The target was a galectin from Clupeocephala.

Target sequence: MYRQATECEKELKEKEIELPKLRAEELTIPYKTVINGGLHPGKNIVISGVVNPSANRLTFNLRYRSGIAFHYNPRFDENVVVRNTNQMERWGPEERFGGLPFQRGQPFQVTISCNPHHYNVFVNGQQAHTYKHRYTQLNDIDILEITGDLQLTLVQA

Starting minibinder sequence: SSAAKIAEVEKKLDELAGELNKLQAGMSEELIDKIIDMQVEMVGYLQKMKDNIDDGKKVRKYYEEAMKLAEKLKKMLEEFAASQ

Folding the sequences together gives this model.
Amino acid sequence: MYRQATECEKELKEKEIELPKLRAEELTIPYKTVINGGLHPGKNIVISGVVNPSANRLTFNLRYRSGIAFHYNPRFDENVVVRNTNQMERWGPEERFGGLPFQRGQPFQVTISCNPHHYNVFVNGQQAHTYKHRYTQLNDIDILEITGDLQLTLVQA
Amino acid sequence: SSAAKIAEVEKKLDELAGELNKLQAGMSEELIDKIIDMQVEMVGYLQKMKDNIDDGKKVRKYYEEAMKLAEKLKKMLEEFAASQ
Repeated sequence: MYRQATECEKELKEKEIELPKLRAEELTIPYKTVINGGLHPGKNIVISGVVNPSANRLTFNLRYRSGIAFHYNPRFDENVVVRNTNQMERWGPEERFGGLPFQRGQPFQVTISCNPHHYNVFVNGQQAHTYKHRYTQLNDIDILEITGDLQLTLVQA
Repeated sequence: SSAAKIAEVEKKLDELAGELNKLQAGMSEELIDKIIDMQVEMVGYLQKMKDNIDDGKKVRKYYEEAMKLAEKLKKMLEEFAASQ
């Protein structure tokens, strides 16, 4: 009965320096926060939440000044996750393969791991997608933005 | 038909992505990079098929290029799996 809460409590304790930040910020959608110092290889971003029961789409964006370096867009209405990059208001080619590892009405945890040449996205602890960097100035990518049909329970940028 | 070819390439991308997900933890970064470059190239051919849906010759050309990449990727993944 308390297993999920116990695991969440351990996760929060392991990240003690982030607890004051989480308590000071309201986790409401649309959500936007700073990635301090931008991205670098080895950086992990962790997002927990619950997909709304009638969700159509969720959006997780890693942004820079003039665009979106990594757009991660689960679409329940199309049964895919769309991945793309926006540079100066122009979208590149969409990557749509690899499945949809989210379920309406269910809790989730997304980890976006930044590697030297790609992102790995884990959903509920399982590797789900790999996305080659198109915008490569990683330290310029300093905003996490989350929108769509979900509730947030934890954000660690 | 052109729609059938598009669906087949999409299915192959899904299958290859699933195999990469299963095997990736044991791979070198160099091998991962090579595989994702080839997946991106397949996406490029898939997009060209969609952009040229009304030109069956172009669709067949890009389909054949995408399926050559798919077969090469499948072989790379099988060889890696056998080496584990």

All structures and outcomes described here were predicted by a model, and none was measured experimentally.

## Candidate 1

With the binder changes L13→Y/Q24→S/V40→H, predicted binding was far weaker than for the starting design, which remained the baseline. In binder helix 1, L13 had rested against target F97, and Q24 had hydrogen-bonded to target strand residues N120, Q127 and T130. V40, in helix 2, had grazed target E95. The candidate could not be placed reliably, but serine may have been too short to reach the strands, or either new ring too bulky.

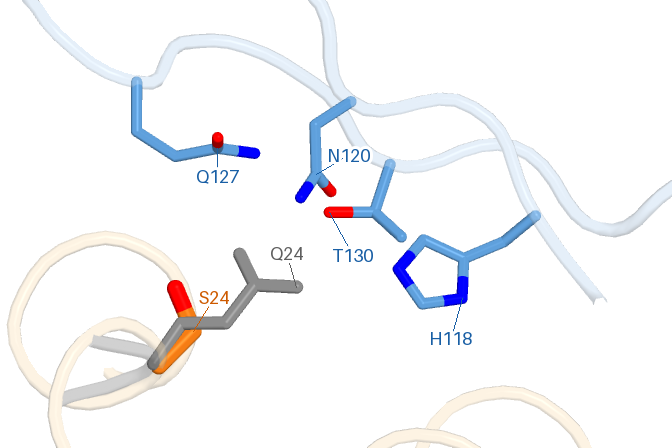
Q24→S on the baseline pose near target H118, N120, Q127 and T130, with the old side chain gray, the new one orange and target residues blue. Here and below, any dashes link polar atoms that lie close in one sampled model; a bond that most other predictions lack is treated as absent in the text.

## Candidate 2

L13→R/I32→V underperformed the baseline by a wide margin in silico. Binder L13 and I32 had supplied nonpolar surfaces to the rings of target F97 and H118, respectively. No dependable complex emerged, though adding a charge at one contact and shortening the side chain at the other plausibly eroded that packing.

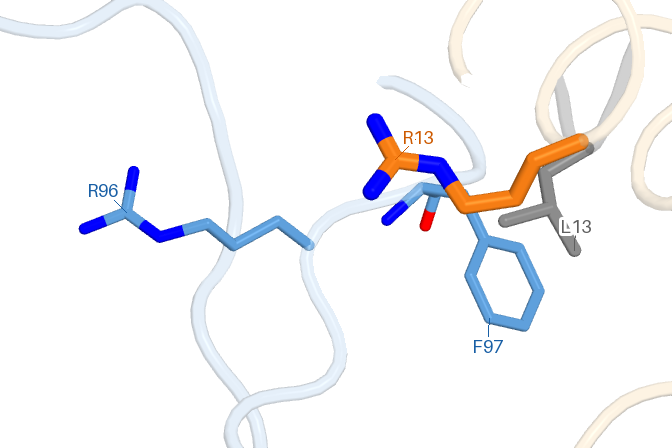
L13→R on the baseline pose, beside target R96 and F97.

## Candidate 3

G44→E/Y63→F gave stronger predicted binding and became the baseline. Neither position, in helices 2 and 3 respectively, touched the target consistently before or after. Elsewhere, binder D33 gained a hydrogen bond to target H117. Replacing a flexible glycine may have steadied helix 2, but the contacts did not establish a cause, and neither change was tested alone.

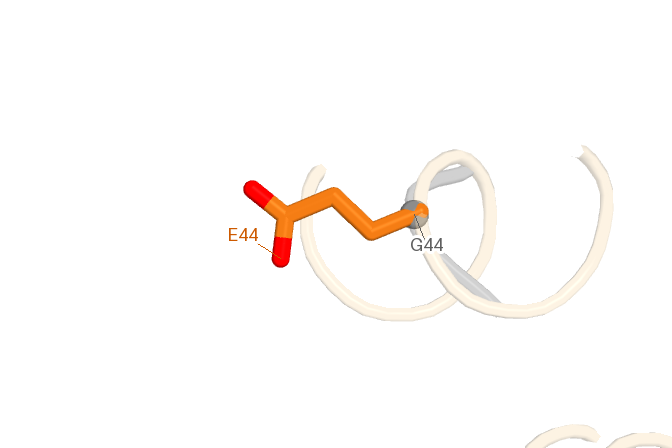
G44→E, with no target residue near enough to be drawn.

## Candidate 4

N21→Q/D33→K/D37→W made the design far less likely to bind, by the model. Binder N21 had lain against target Q127 and A128, hydrogen-bonding to the latter's backbone. On helix 2, D33 had bonded to target H117, and D37 had formed a salt bridge with target K132. The new arrangement was uncertain, but tryptophan cannot form that bridge, and the loss of negative charge probably suited this patch poorly.

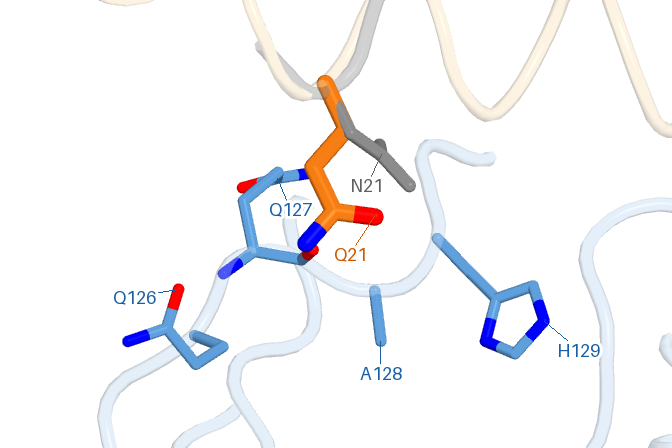
N21→Q on the baseline pose, with target Q126, Q127, A128 and H129.

## Candidate 5

After L13→V/L20→P/D33→G, predicted binding was much weaker. Binder L13 had met target F97, L20 had brushed target T130, and D33 had bonded to target H117. The model found no convincing placement. Proline interrupts helical backbone hydrogen bonding and glycine adds flexibility, so both contacting helices may have been destabilized.

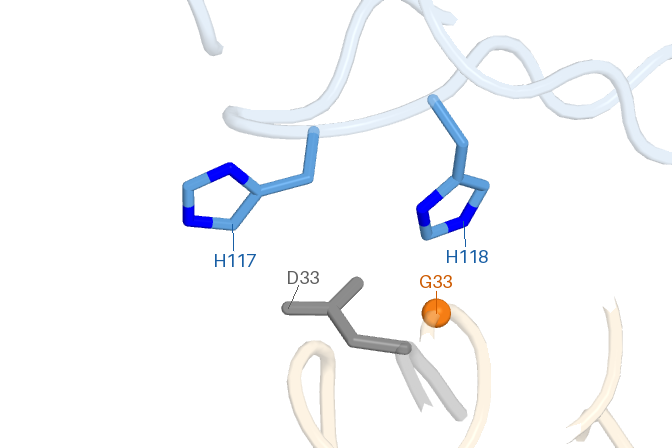
D33→G beside target H117 and H118.

## Candidate 6

The candidate carrying V43→F/K57→E/F63→R was predicted to bind far more weakly. Binder V43 had fitted against target loop residues E95 and F97, whereas K57 and F63, in helix 3, had no lasting target contact. With no trustworthy pose, crowding of the loop by phenylalanine and disturbance of the binder's fold by arginine both remained possible.

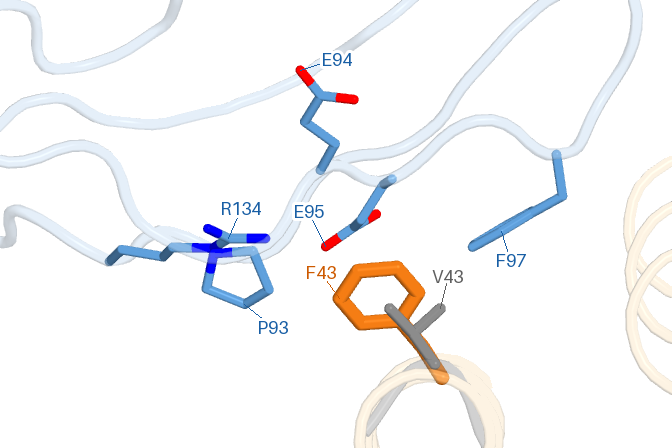
V43→F among target P93, E94, E95, F97 and R134.

## Candidate 7

L13→M/D33→Q/I36→S greatly underperformed in silico. Binder I36 had nestled among target H118, T130 and K132, while L13 and D33 had engaged target F97 and H117. The new contacts could not be determined. A small, polar serine would probably leave the isoleucine's space unfilled, although the other changes may also have contributed.

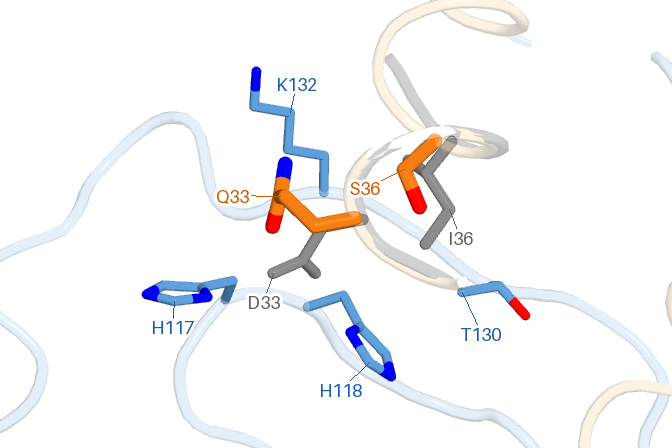
I36→S/D33→Q on the baseline pose, with target H117, H118, T130 and K132.

## Candidate 8

K12→M/Q24→E left predicted binding essentially unchanged, and the baseline was kept. Binder position 12 made no persistent target contact with either side chain. E24 preserved the glutamine's hydrogen bonds to target N120, Q127 and T130, presumably because glutamate has a similar reach and also accepts hydrogen bonds.

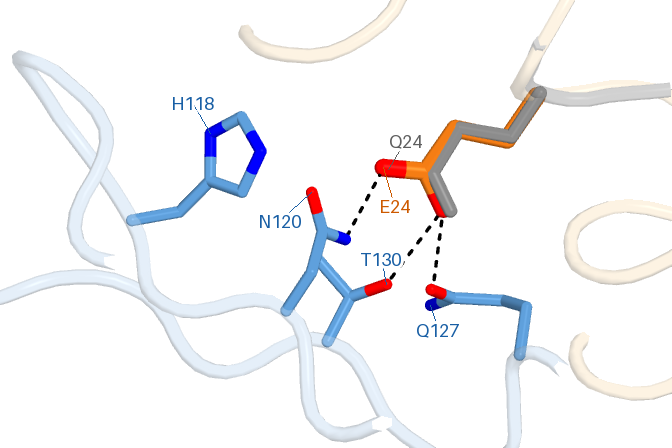
Q24→E facing target H118, N120, Q127 and T130.

## Candidate 9

The model judged D14→P/Q24→I/D33→A much less likely to bind. Binder D14 had touched target F97 and hydrogen-bonded to the backbone of target G98, while Q24 and D33 had bonded to the target's strands and H117, respectively. No reliable pose was obtained. None of the new side chains could form such bonds, and proline may also have distorted helix 1, but these effects could not be separated.

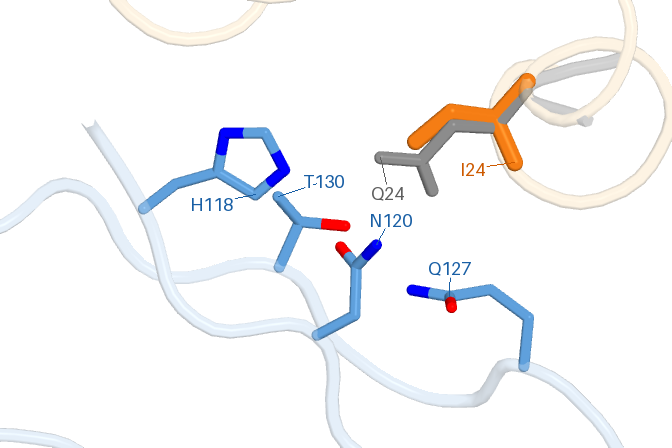
Q24→I on the baseline pose, near target H118, N120, Q127 and T130.

## Candidate 10

D14→F/D37→P weakened predicted binding sharply. The changes removed the binder carboxylates that had engaged the target's G98 backbone and K132 side chain. The complex was left unresolved, and the loss of these polar anchors, together with a proline inside helix 2, offered a likely explanation.

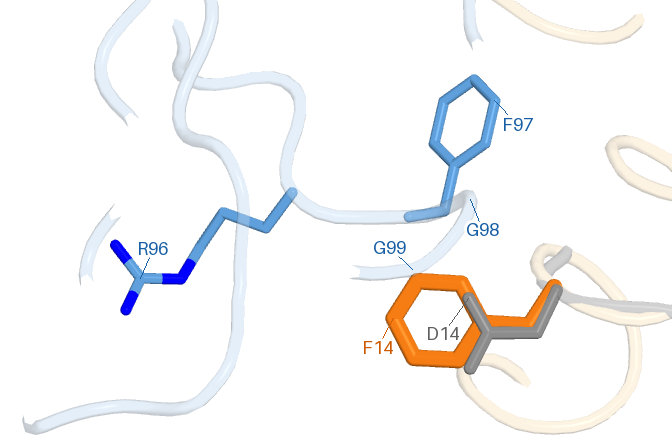
D14→F on the baseline pose, beside target R96, F97, G98 and G99.

## Candidate 11

With D14→F/Q24→R/I36→Y, the design was predicted to bind much more weakly. Binder D14 had held the target loop at G98, Q24 had bonded to the target's strands, and I36 had sat against target H118, T130 and K132. Although the model settled on no clear arrangement, every replacement was larger, suggesting that the interface could not accommodate the combined bulk.

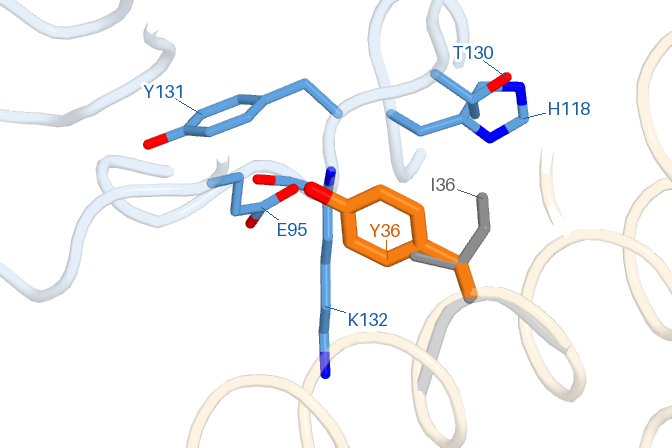
I36→Y on the baseline pose, among target E95, H118, T130, Y131 and K132.

## Candidate 12

D14→T/E29→H fell far short of the baseline in silico. Binder E29, in helix 2, had only skimmed target N115 and H118, whereas D14 had bonded to the backbone of target G98. No credible pose was available to inspect. Threonine, neutral and branched, may have been a poor substitute for that carboxylate, though its effect was not isolated.

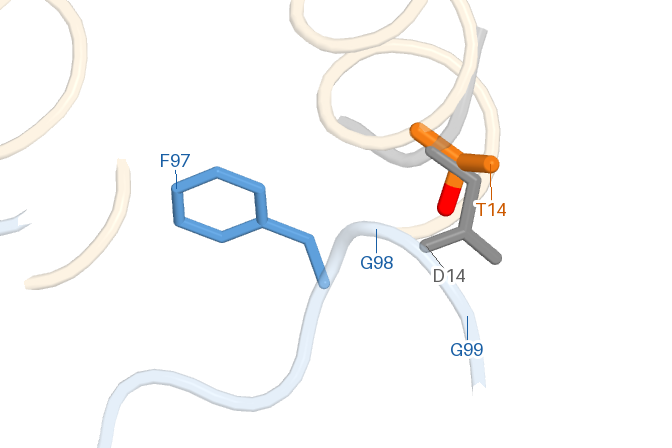
D14→T next to target F97, G98 and G99.

## Candidate 13

For L20→M/I32→Y, predicted binding was far weaker. Binder L20 had lightly touched target T130, and I32 had leaned on target H118. The candidate adopted a different pose, in which M20 met target P93, while Y32 lay against target E95 and F97 and hydrogen-bonded to the backbone of target E94. The larger side chains may have fitted the original arrangement poorly, and the new contacts apparently did not compensate.

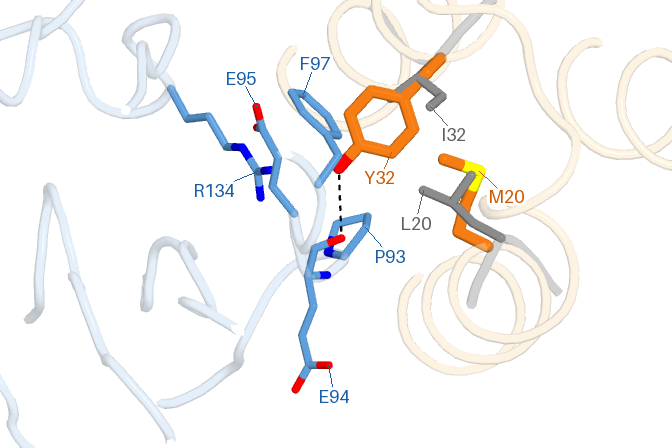
I32→Y/L20→M, with the baseline binder laid onto the candidate's pose, near target P93, E94, E95, F97 and R134.

## Candidate 14

D33→N/V40→S/M76→A outperformed the baseline in silico and replaced it. Binder N33 still touched target H117 but lacked the hydrogen bond, S40 made glancing contact with target E95 and K132, and position 76 in helix 3 remained without a steady target partner.

Elsewhere, binder V43 and Q47 gained packing against target P93. In exchange, binder N21 and I36 lost packing against target A128 and T130, respectively, and Q24 lost its bond to target Q127. A small shift toward the P93 loop may explain the improvement, but no single change could be credited.

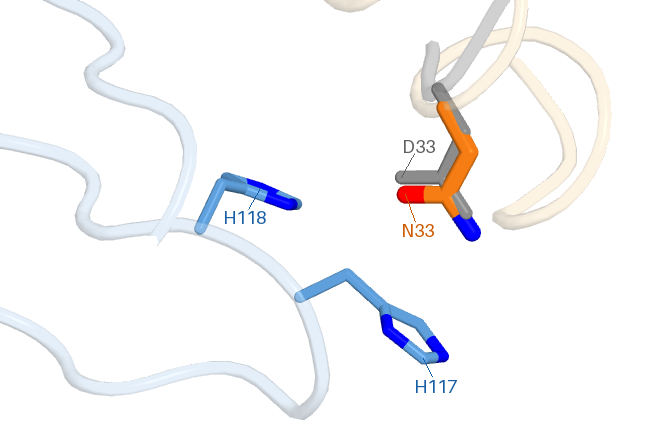
D33→N beside target H117 and H118.

## Candidate 15

S40→R/K50→Y rendered binding far less likely, by the model. Both positions lay in helix 2, with S40 just reaching target E95 and K132, and K50 just reaching target R96. The candidate's placement was uncertain. A long, positive arginine might have been crowded or repelled near target K132, although the tyrosine could also have been responsible.

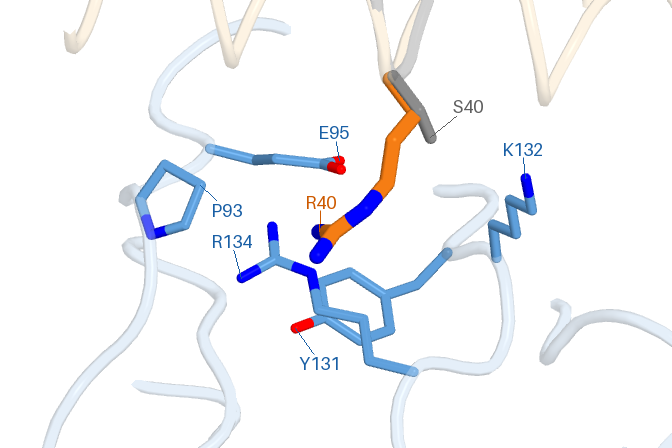
S40→R on the baseline pose, with target P93, E95, Y131, K132 and R134.

## Candidate 16

Q24→I/N33→D was predicted to bind more tightly and was carried forward. Binder I24 traded hydrogen bonds with target N120 and T130 for packing against target Q127. The restored D33 touched target H117 and now hydrogen-bonded to target H118. Binder I32, I36 and V43 also gained packing against target H118, T130 and F97, respectively.

Closer packing may have outweighed the lost bonds, though the changes were not tested separately. Hydrogen bonding at position 24 was evidently dispensable here, suggesting that candidate 9 had suffered from its other changes or its different background.

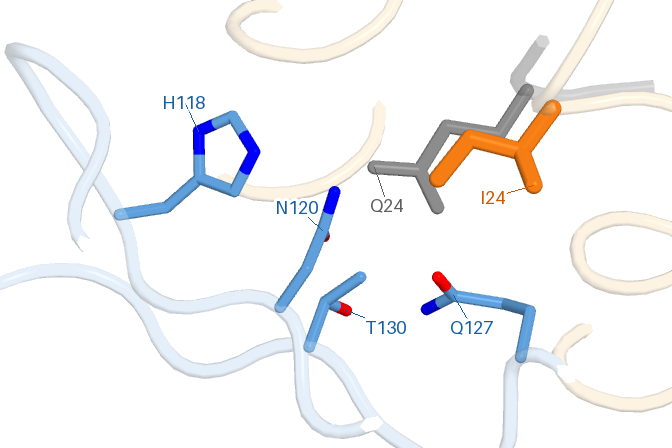
Q24→I facing target H118, N120, Q127 and T130.

## Candidate 17

L13→N/S40→D led to much weaker predicted binding, and the baseline stood. Binder L13 had covered part of target F97, and S40 had been in marginal contact with target K132. The model gave no firm pose. Polar asparagine probably matched the aromatic ring poorly, and any attraction between the new aspartate and target K132 may have been offset by nearby target E95.

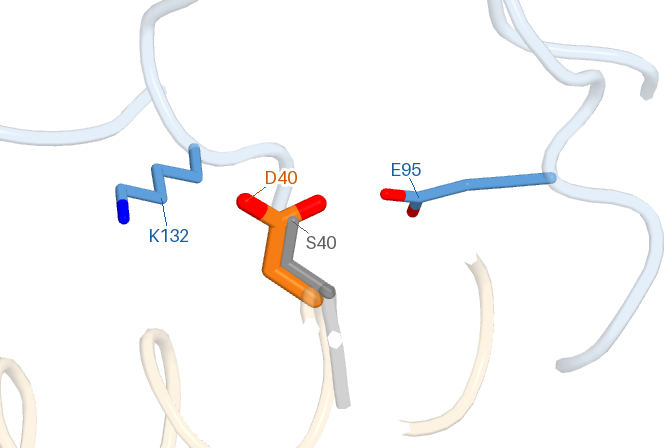
S40→D on the baseline pose, near target E95 and K132.

## The resulting design

Candidate 16 was the best overall, with predicted binding far stronger than at the start and a confidently modelled interface. It differed from the starting design by Q24→I/V40→S/G44→E/Y63→F/M76→A.

Final sequence: SSAAKIAEVEKKLDELAGELNKLIAGMSEELIDKIIDMQSEMVEYLQKMKDNIDDGKKVRKYFEEAMKLAEKLKKALEEFAASQ

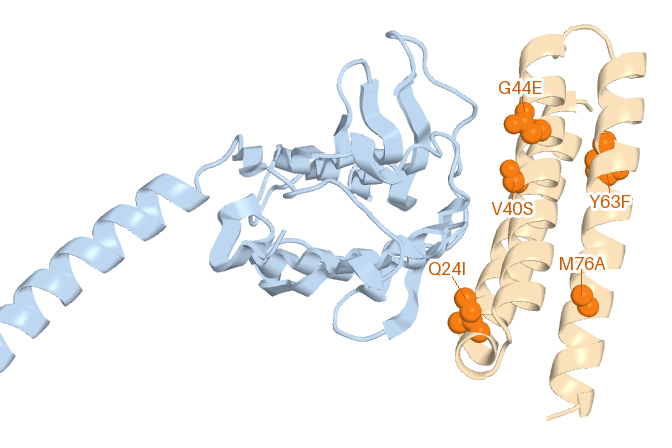
The whole final complex, with the target pale blue, the binder pale orange and side chains that differ from the start as orange spheres.

The predictions favored a binder that covered two target patches using helices 1 and 2. At the target loop, binder L13, D14, A17, Q39 and V43 surrounded F97, while V43 and Q47 reached P93. On the target strands, binder I32 and I36 met H118, with I36 extending to T130 and K132. Aliphatic side chains of moderate size suited binder positions 13, 32, 36 and 43.

Around this packing, the favored polar contacts joined binder D14 to the target G98 backbone, N21 to the target A128 backbone, D33 to target H118, and D37 to target K132. Binder position 24 accepted glutamine, glutamate or isoleucine, position 33 also accepted asparagine, and a small, neutral serine suited position 40.

The predictions disfavored candidates with prolines in the contacting helices, aromatic rings at positions 32, 36 or 43, a charge at position 40, or any tested replacement of L13, D14 or D37. Because every candidate combined changes, these preferences remained inferences from recurring patterns.